Client: The target is a bacterial response regulator receiver protein, with this sequence: MGEGRRKIEPAPAGKGQVLAQRSILVVEDEVLIRLHLAEELRASGYNVIEAATGDEAITLLSSVDDIGLLLTDIRMPGNVDGIALANWTRSQFPSIKIVLISTEIRAGSPVEFDACFTKPVRFVELIQCVRKLLPETEQGHSHGR

The starting design is a 63-residue minibinder: PSDDEIIRKLKKAIRKMERALKNGDDDIEIFLWFGPDYAPELLRLLKRYLRRYERRRRRAAAQ

Predicted starting complex, target first:
Amino acid sequence: MGEGRRKIEPAPAGKGQVLAQRSILVVEDEVLIRLHLAEELRASGYNVIEAATGDEAITLLSSVDDIGLLLTDIRMPGNVDGIALANWTRSQFPSIKIVLISTEIRAGSPVEFDACFTKPVRFVELIQCVRKLLPETEQGHSHGR
Amino acid sequence: PSDDEIIRKLKKAIRKMERALKNGDDDIEIFLWFGPDYAPELLRLLKRYLRRYERRRRRAAAQ
């Protein structure tokens, strides 16, 4: 308990948590890696939205209301790296699950996430994690029906 | 990006991967992301994506 990110209001009022948040936002600057992740996640049944930069991801998070999971590389070019993106997302959209991809986990930086993977990433483990975080038939905050 | 841009990048990446696999060179970003053991499967999948995007481009051009 005791996170310091409580008073930041989402930009659009009335766009609260939606039960159909099943889209995955994949943020990766290398086009072929991003394409592969997106194609394989779509083959696993997910709707996937792609961004090449943290700035693009912020725009998408602010305008698309069915994003339930952010999958981002920590290292990205531009003004917003993956740590900054993750902290901003948790602050603005606390229900969005956050999965980070990293070469190493940095100790001492305050960043909140639901899972972190170090490269190299095995896709089978990644998809198992995504299924746990975005269950279609097992709603994490609802009664069992 | 446009389908033409994706197709060009796929062709370049496939060529680079094929050369790197033959030469034993593993400093390609894709190998760092997924590891070299996955590289033959990924190469096969990239070729499949290329055929899909080329088919899409041909359909769009035939309108």

How does it sit?

Consultant: All structures and binding effects here come from computation, not measurement. Three binder helices meet the target. In the first, Lys9 and Leu10 lie against target Val31, Leu32 and Leu35. In the second, Trp33 nestles among target Glu28, Ile33, Leu37, Asp73, Ile101, Lys119 and Val121, with a backbone hydrogen bond to Val121, while Phe34 covers target Ile33, His36 and Leu37. In the third, Tyr38, Leu42 and Tyr49 surround target His36, and Arg52 pairs with target Glu39.

Client: What does W33N+G35M+Y49R do?

Consultant: It is predicted to be severely damaging, and no reliable pose emerges. The binder gives up the rings of Trp33 and Tyr49 and gains bulk at loop Gly35, near target Pro120. Any of these could be responsible.

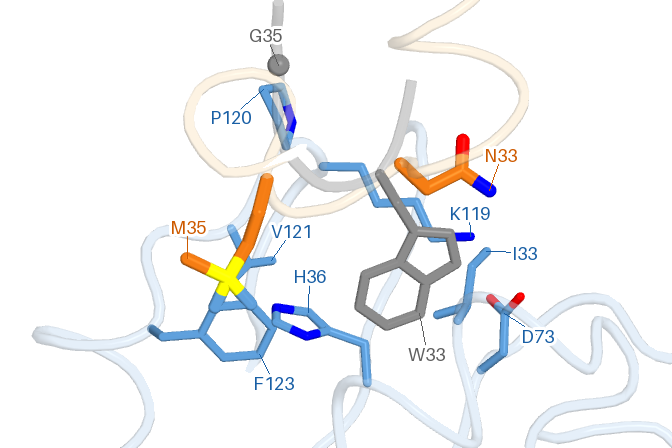
W33N+G35M, with old side chains gray, new ones orange and target residues, including Ile33, Pro120 and Val121, blue. Here and below, any dashes link polar atoms that lie close in one sampled model; a bond that most other predictions lack is treated as absent in the text.

Client: And A13F+L32D?

Consultant: Predicted affinity rises, so this variant becomes the template for further edits. Binder Ala13 only grazes target Leu32, whereas Phe13 rests against it, plausibly burying more nonpolar surface. Binder position 32 stays marginal to target Lys119 and Pro120, though aspartate may suit the lysine's charge. Neither edit can be credited alone.

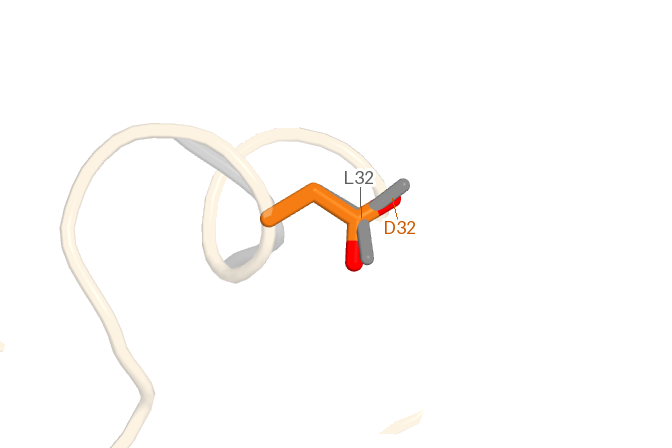
L32D, with no target residue near enough to show.

Client: What about F31L+F34Y+Y49T?

Consultant: Predicted affinity falls steeply. Binder Tyr34 hydrogen-bonds to target His36 but loses phenylalanine's contacts with target Ile33 and Leu37. Binder Thr49 seems too short to replace tyrosine against target Leu35, His36 and Glu39, and F31L removes a faint contact.

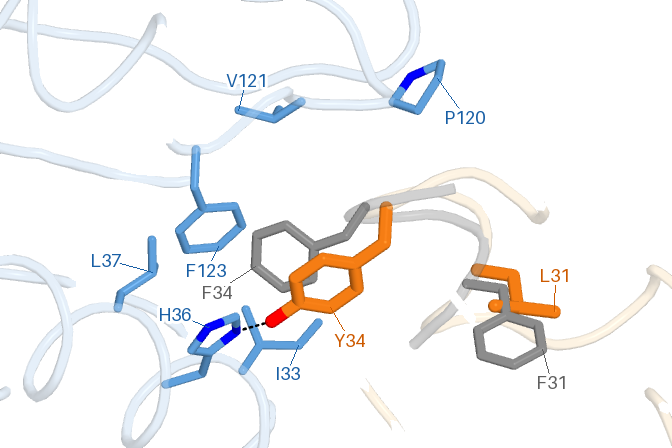
F34Y+F31L near target Ile33, His36 and Leu37.

Client: How does F34M+Y53K fare?

Consultant: It is predicted to be very damaging, leaving the pose uncertain. Flexible chains replace the binder's Phe34 ring, beside target Ile33 and Leu37, and its Tyr53 ring, on target Leu35. They may cover these nonpolar residues less well.

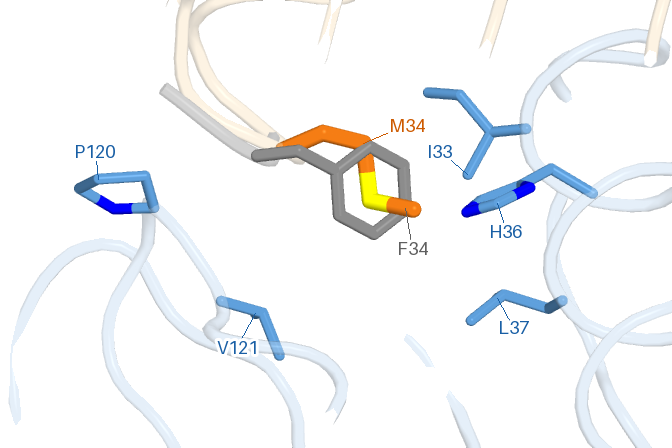
F34M beside target Ile33, His36 and Leu37.

Client: And D32E+W33F+G35L?

Consultant: Modelled affinity falls sharply, with no dependable placement. Phenylalanine may underfill the pocket around binder Trp33, or leucine may strain the Gly35 loop. A contribution from the peripheral D32E remains possible.

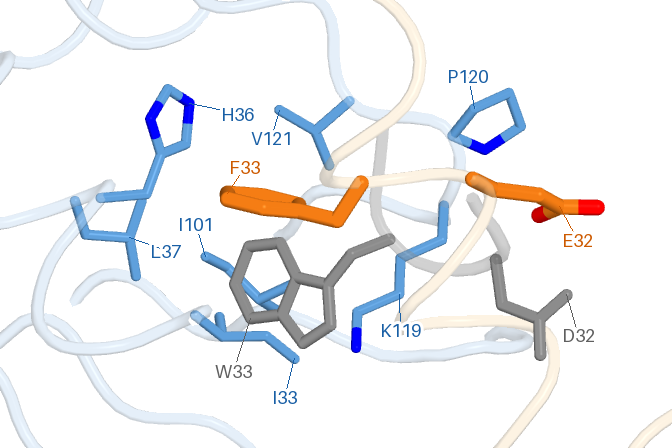
W33F+D32E near target Ile101, Lys119 and Val121.

Client: What of W33L+Y38N+Y49M?

Consultant: This is predicted to be highly damaging, and the pose is unresolved. The binder loses its pocket-filling tryptophan and both tyrosines that hydrogen-bond to target His36, so their separate costs are unknown.

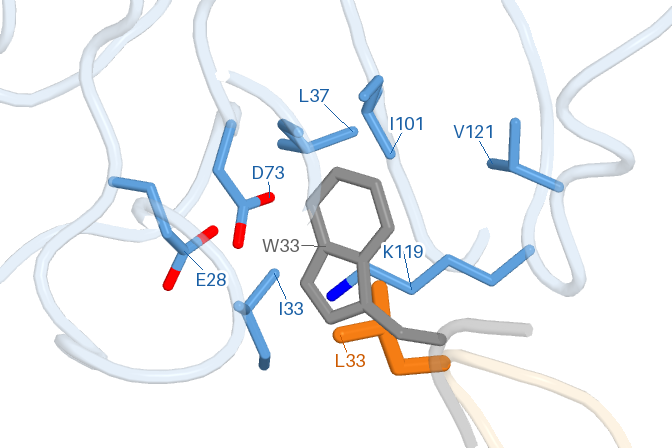
W33L among target Leu37, Ile101 and Val121.

Client: What happens with K9E+Y49R?

Consultant: Predicted affinity falls a long way. Binder Arg49 forms a salt bridge with target Glu39, which apparently cannot replace tyrosine's broad packing and hydrogen bonding. Binder Glu9 also loses lysine's contact with target Val31.

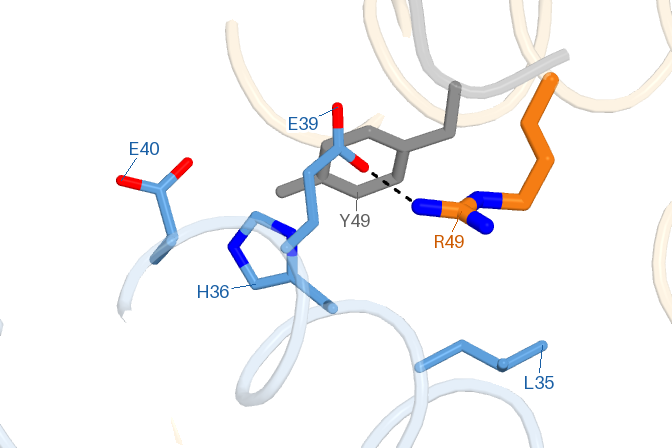
Y49R facing target Leu35, His36, Glu39 and Glu40.

Client: And I30V+F34R+L42F?

Consultant: The variant is predicted to be severely damaging. Binder Arg34 leaves target Ile33, His36 and Leu37, probably because a charge suits that largely nonpolar patch poorly. The shorter binder Val30 scarcely reaches target Ile33, and binder Trp33 loses part of its packing. L42F preserves contact with target His36.

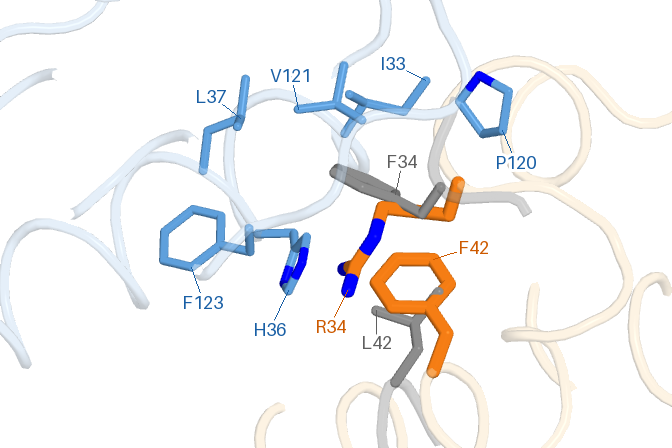
F34R+L42F near target Ile33, His36 and Leu37.

Client: How about I30L+Y38W+R48M?

Consultant: Computed affinity falls heavily. Binder Leu30 still meets target Ile33, but Trp38 loses tyrosine's hydrogen bond and packing with target His36. Neutral binder Met48 cannot keep arginine's salt bridge to target Glu40. Either loss could matter.

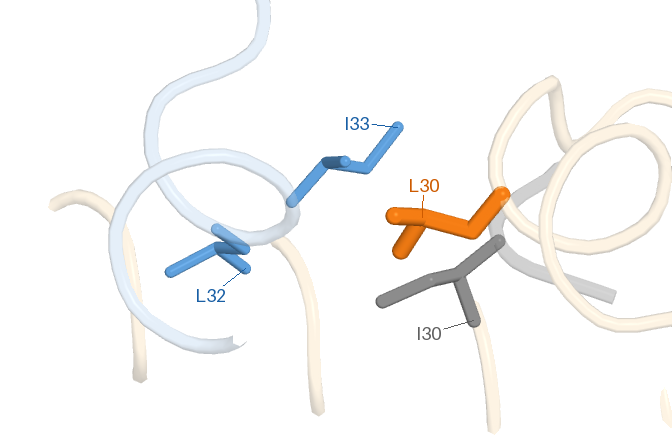
I30L beside target Leu32 and Ile33.

Client: What does P1L+L10A+L45M give?

Consultant: A large fall in predicted affinity. Binder Ala10 keeps target Leu32 but no longer reaches Leu35, and Met45 lies on target His36 where leucine meets Glu40. P1L removes only glancing contacts. Lost bulk at binder position 10 is one plausible cause.

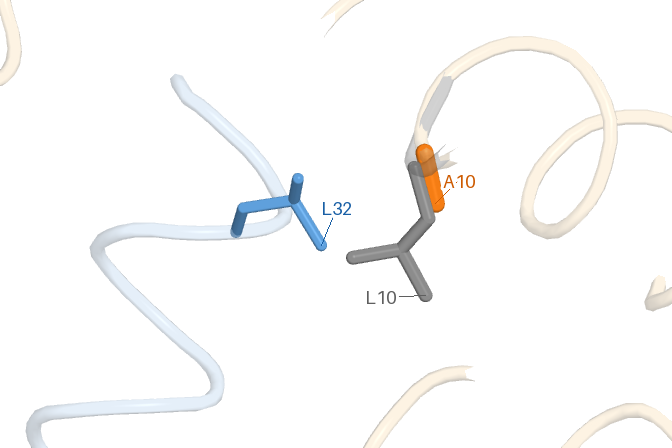
L10A beside target Leu32, with the old binder laid onto the new pose.

Client: And P36F+L43I+L45A?

Consultant: It is predicted to be strongly advantageous and becomes the template. Binder positions 36 and 43 have no stable target contact before or after, while Ala45 gives up leucine's contact with target Glu40. Elsewhere, binder Phe34 and Tyr38 now reach target Phe123, and binder Lys9 reaches target Leu32, although some contacts with target Leu35 and the Tyr49 hydrogen bond to target Glu40 disappear. The third helix may settle differently, but the edited residues' own contacts don't explain the gain.

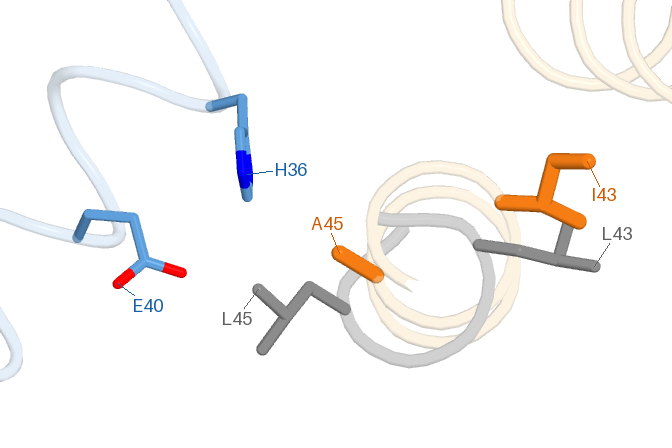
L45A+L43I near target His36 and Glu40.

Client: What about I6L+L46F?

Consultant: It is predicted to be tolerated, with no clear gain, so the template stays. Binder Phe46 adds packing against target Leu32 and His36, while Leu6 remains peripheral. Binder Tyr38 loses target His36, however, and binder Glu29 approaches the like charges of target Glu28 and Glu30, perhaps cancelling the benefit.

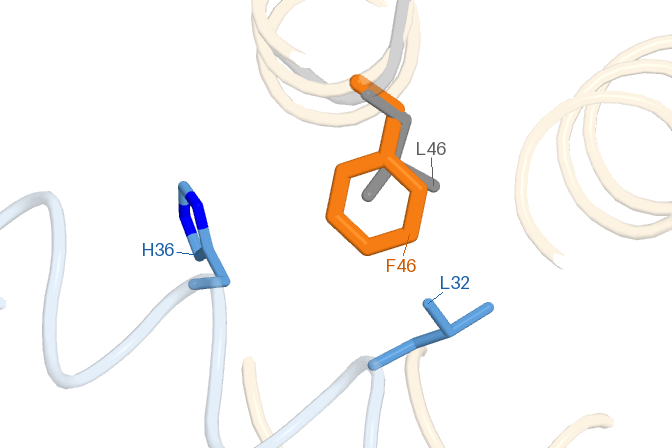
L46F against target Leu32 and His36.

Client: And F13S+F34Y+L42F?

Consultant: Predicted affinity falls. Binder Ser13 hardly reaches target Leu32, and Tyr34 trades target Leu37 and Phe123 for a hydrogen bond to His36. Binder Phe42 adds contact with target Ile33, apparently too little to offset the lost packing.

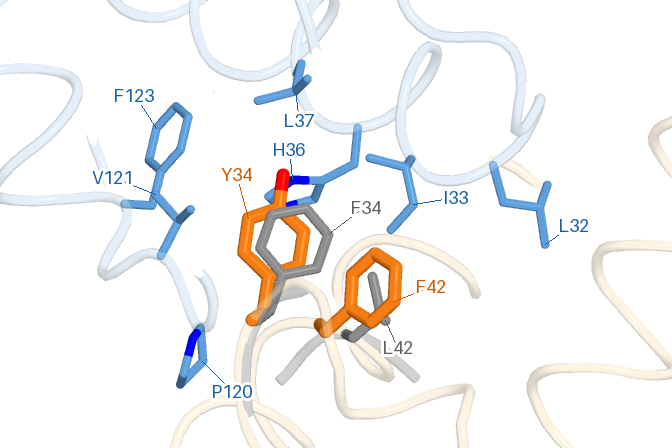
F34Y+L42F near target Ile33, His36 and Phe123.

Client: How does M17A+R19G+R52I do?

Consultant: Predicted affinity is essentially unchanged, and the template is kept. Binder positions 17 and 19 lie outside the interface. R52I removes the salt bridge to target Glu39, suggesting that this pairing contributes little.

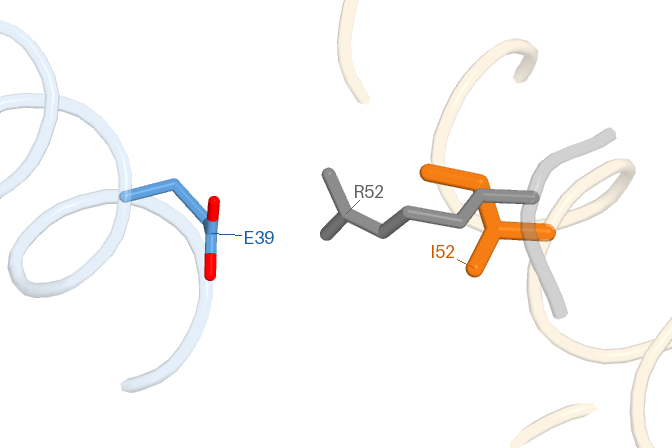
R52I opposite target Glu39.

Client: What of I28Q+W33A?

Consultant: It is predicted to be very damaging, with no trustworthy pose. Binder Ile28 has no lasting target contact, so the likelier cause is that alanine leaves the Trp33 pocket empty.

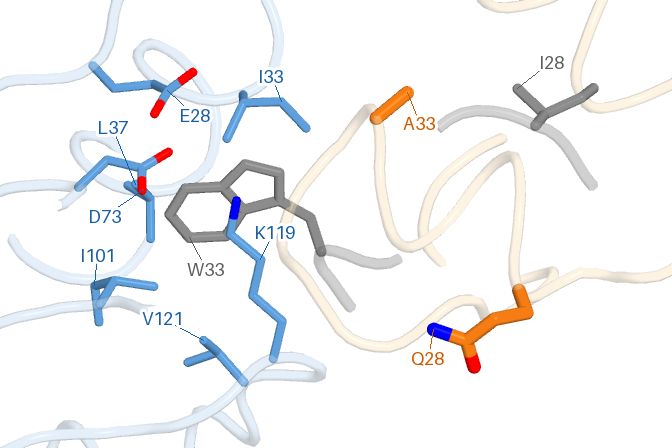
W33A+I28Q laid onto the earlier design's pose, near target Leu37, Ile101 and Val121.

Client: And I6L+L10I?

Consultant: Modelled affinity falls sharply. Binder Leu6 gains packing with target Val31 and Ile10 still meets target Leu32, yet binder Tyr49 loses target His36 and Glu39. Since I6L is tolerated alongside L46F, suspicion falls on L10I, whose branching near the backbone may shift the helices.

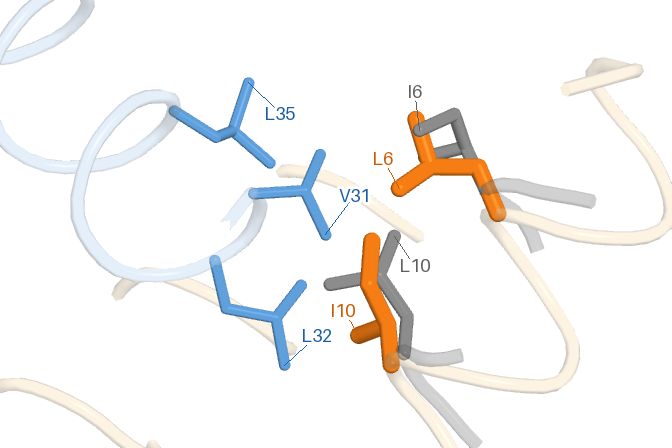
L10I+I6L beside target Val31, Leu32 and Leu35.

Client: What about L10I+I30V+G35I?

Consultant: That is predicted to be severely damaging, and the binder cannot be placed reliably. It repeats two edits from damaging variants, facing target Leu32 and Ile33, and puts a branched side chain into a binder loop that may need glycine's flexibility.

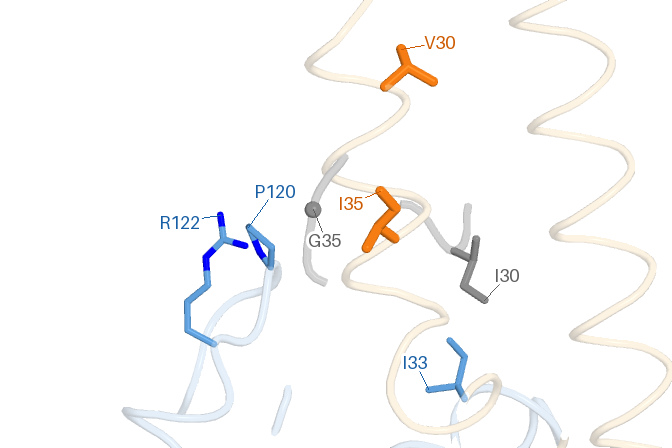
I30V+G35I laid onto the earlier design's pose, near target Ile33, Pro120 and Arg122.

Client: And L10A+F13N+D32Y?

Consultant: Expected affinity falls. Binder Tyr32 gains contact with target Thr103 and Lys119, but Ala10 and Asn13 only brush target Leu32, and binder Lys9 loses its packing. Binder Ile30 and Leu46 now meet target Leu32, seemingly without making up for the first helix.

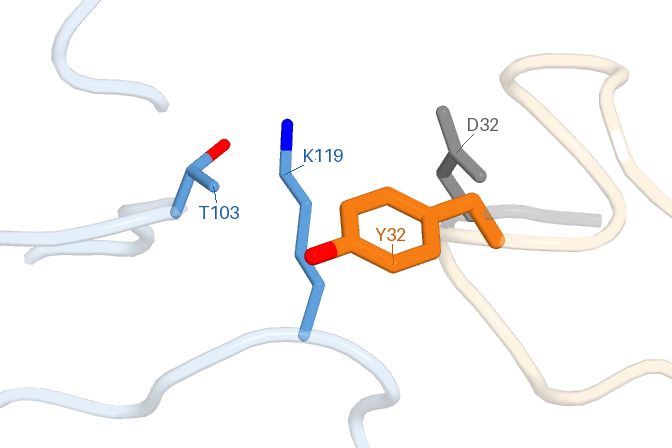
D32Y against target Thr103 and Lys119.

Client: What does D4A+K9Q+R52I do?

Consultant: It is predicted to be damaging. Binder Gln9 only skims target Val31 and Leu32, where lysine's longer chain lies snugly. The bridge to target Glu39 also goes, but R52I is tolerated in another variant. That points to K9Q, though D4A, outside the interface, cannot be excluded.

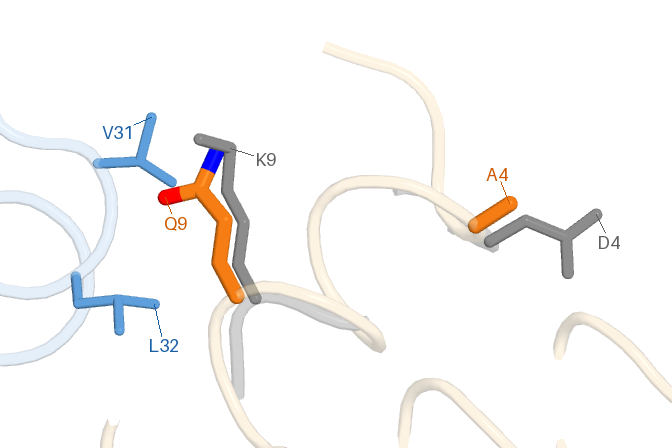
K9Q+D4A with target Val31 and Leu32.

Client: Which design is best overall?

Consultant: The template carrying A13F+L32D+P36F+L43I+L45A has far higher predicted affinity than the start, and a confidently modelled interface. Its sequence is: PSDDEIIRKLKKFIRKMERALKNGDDDIEIFDWFGFDYAPELIRALKRYLRRYERRRRRAAAQ

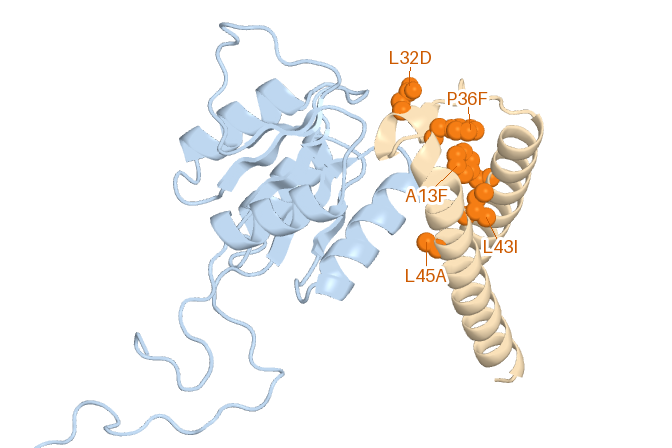
The final complex, with the target pale blue, the binder pale orange and side chains that differ from the start as orange spheres.

Client: So what does this target want from a binder?

Consultant: The edits come in groups, so these preferences are inferences. The predictions favor tryptophan at binder position 33, filling the pocket by target Leu37, Ile101 and Val121, and phenylalanine at 34, spanning target Ile33, Leu37 and Phe123. Around target His36, they favor binder Tyr38 and Tyr49, which both pack and hydrogen-bond, with Leu42 alongside. Target Val31, Leu32 and Ile33 appear best covered by binder Lys9, Leu10, Phe13 and Ile30. They also favor binder Phe36, Ile43 and Ala45 as a set, while the Arg52 salt bridge looks dispensable.

In the binder, the predictions argue against shrinking the interface aromatics, adding polarity at 34, putting bulk at Gly35, shortening or rebranching Leu10, and trading broad packing for a single salt bridge or hydrogen bond.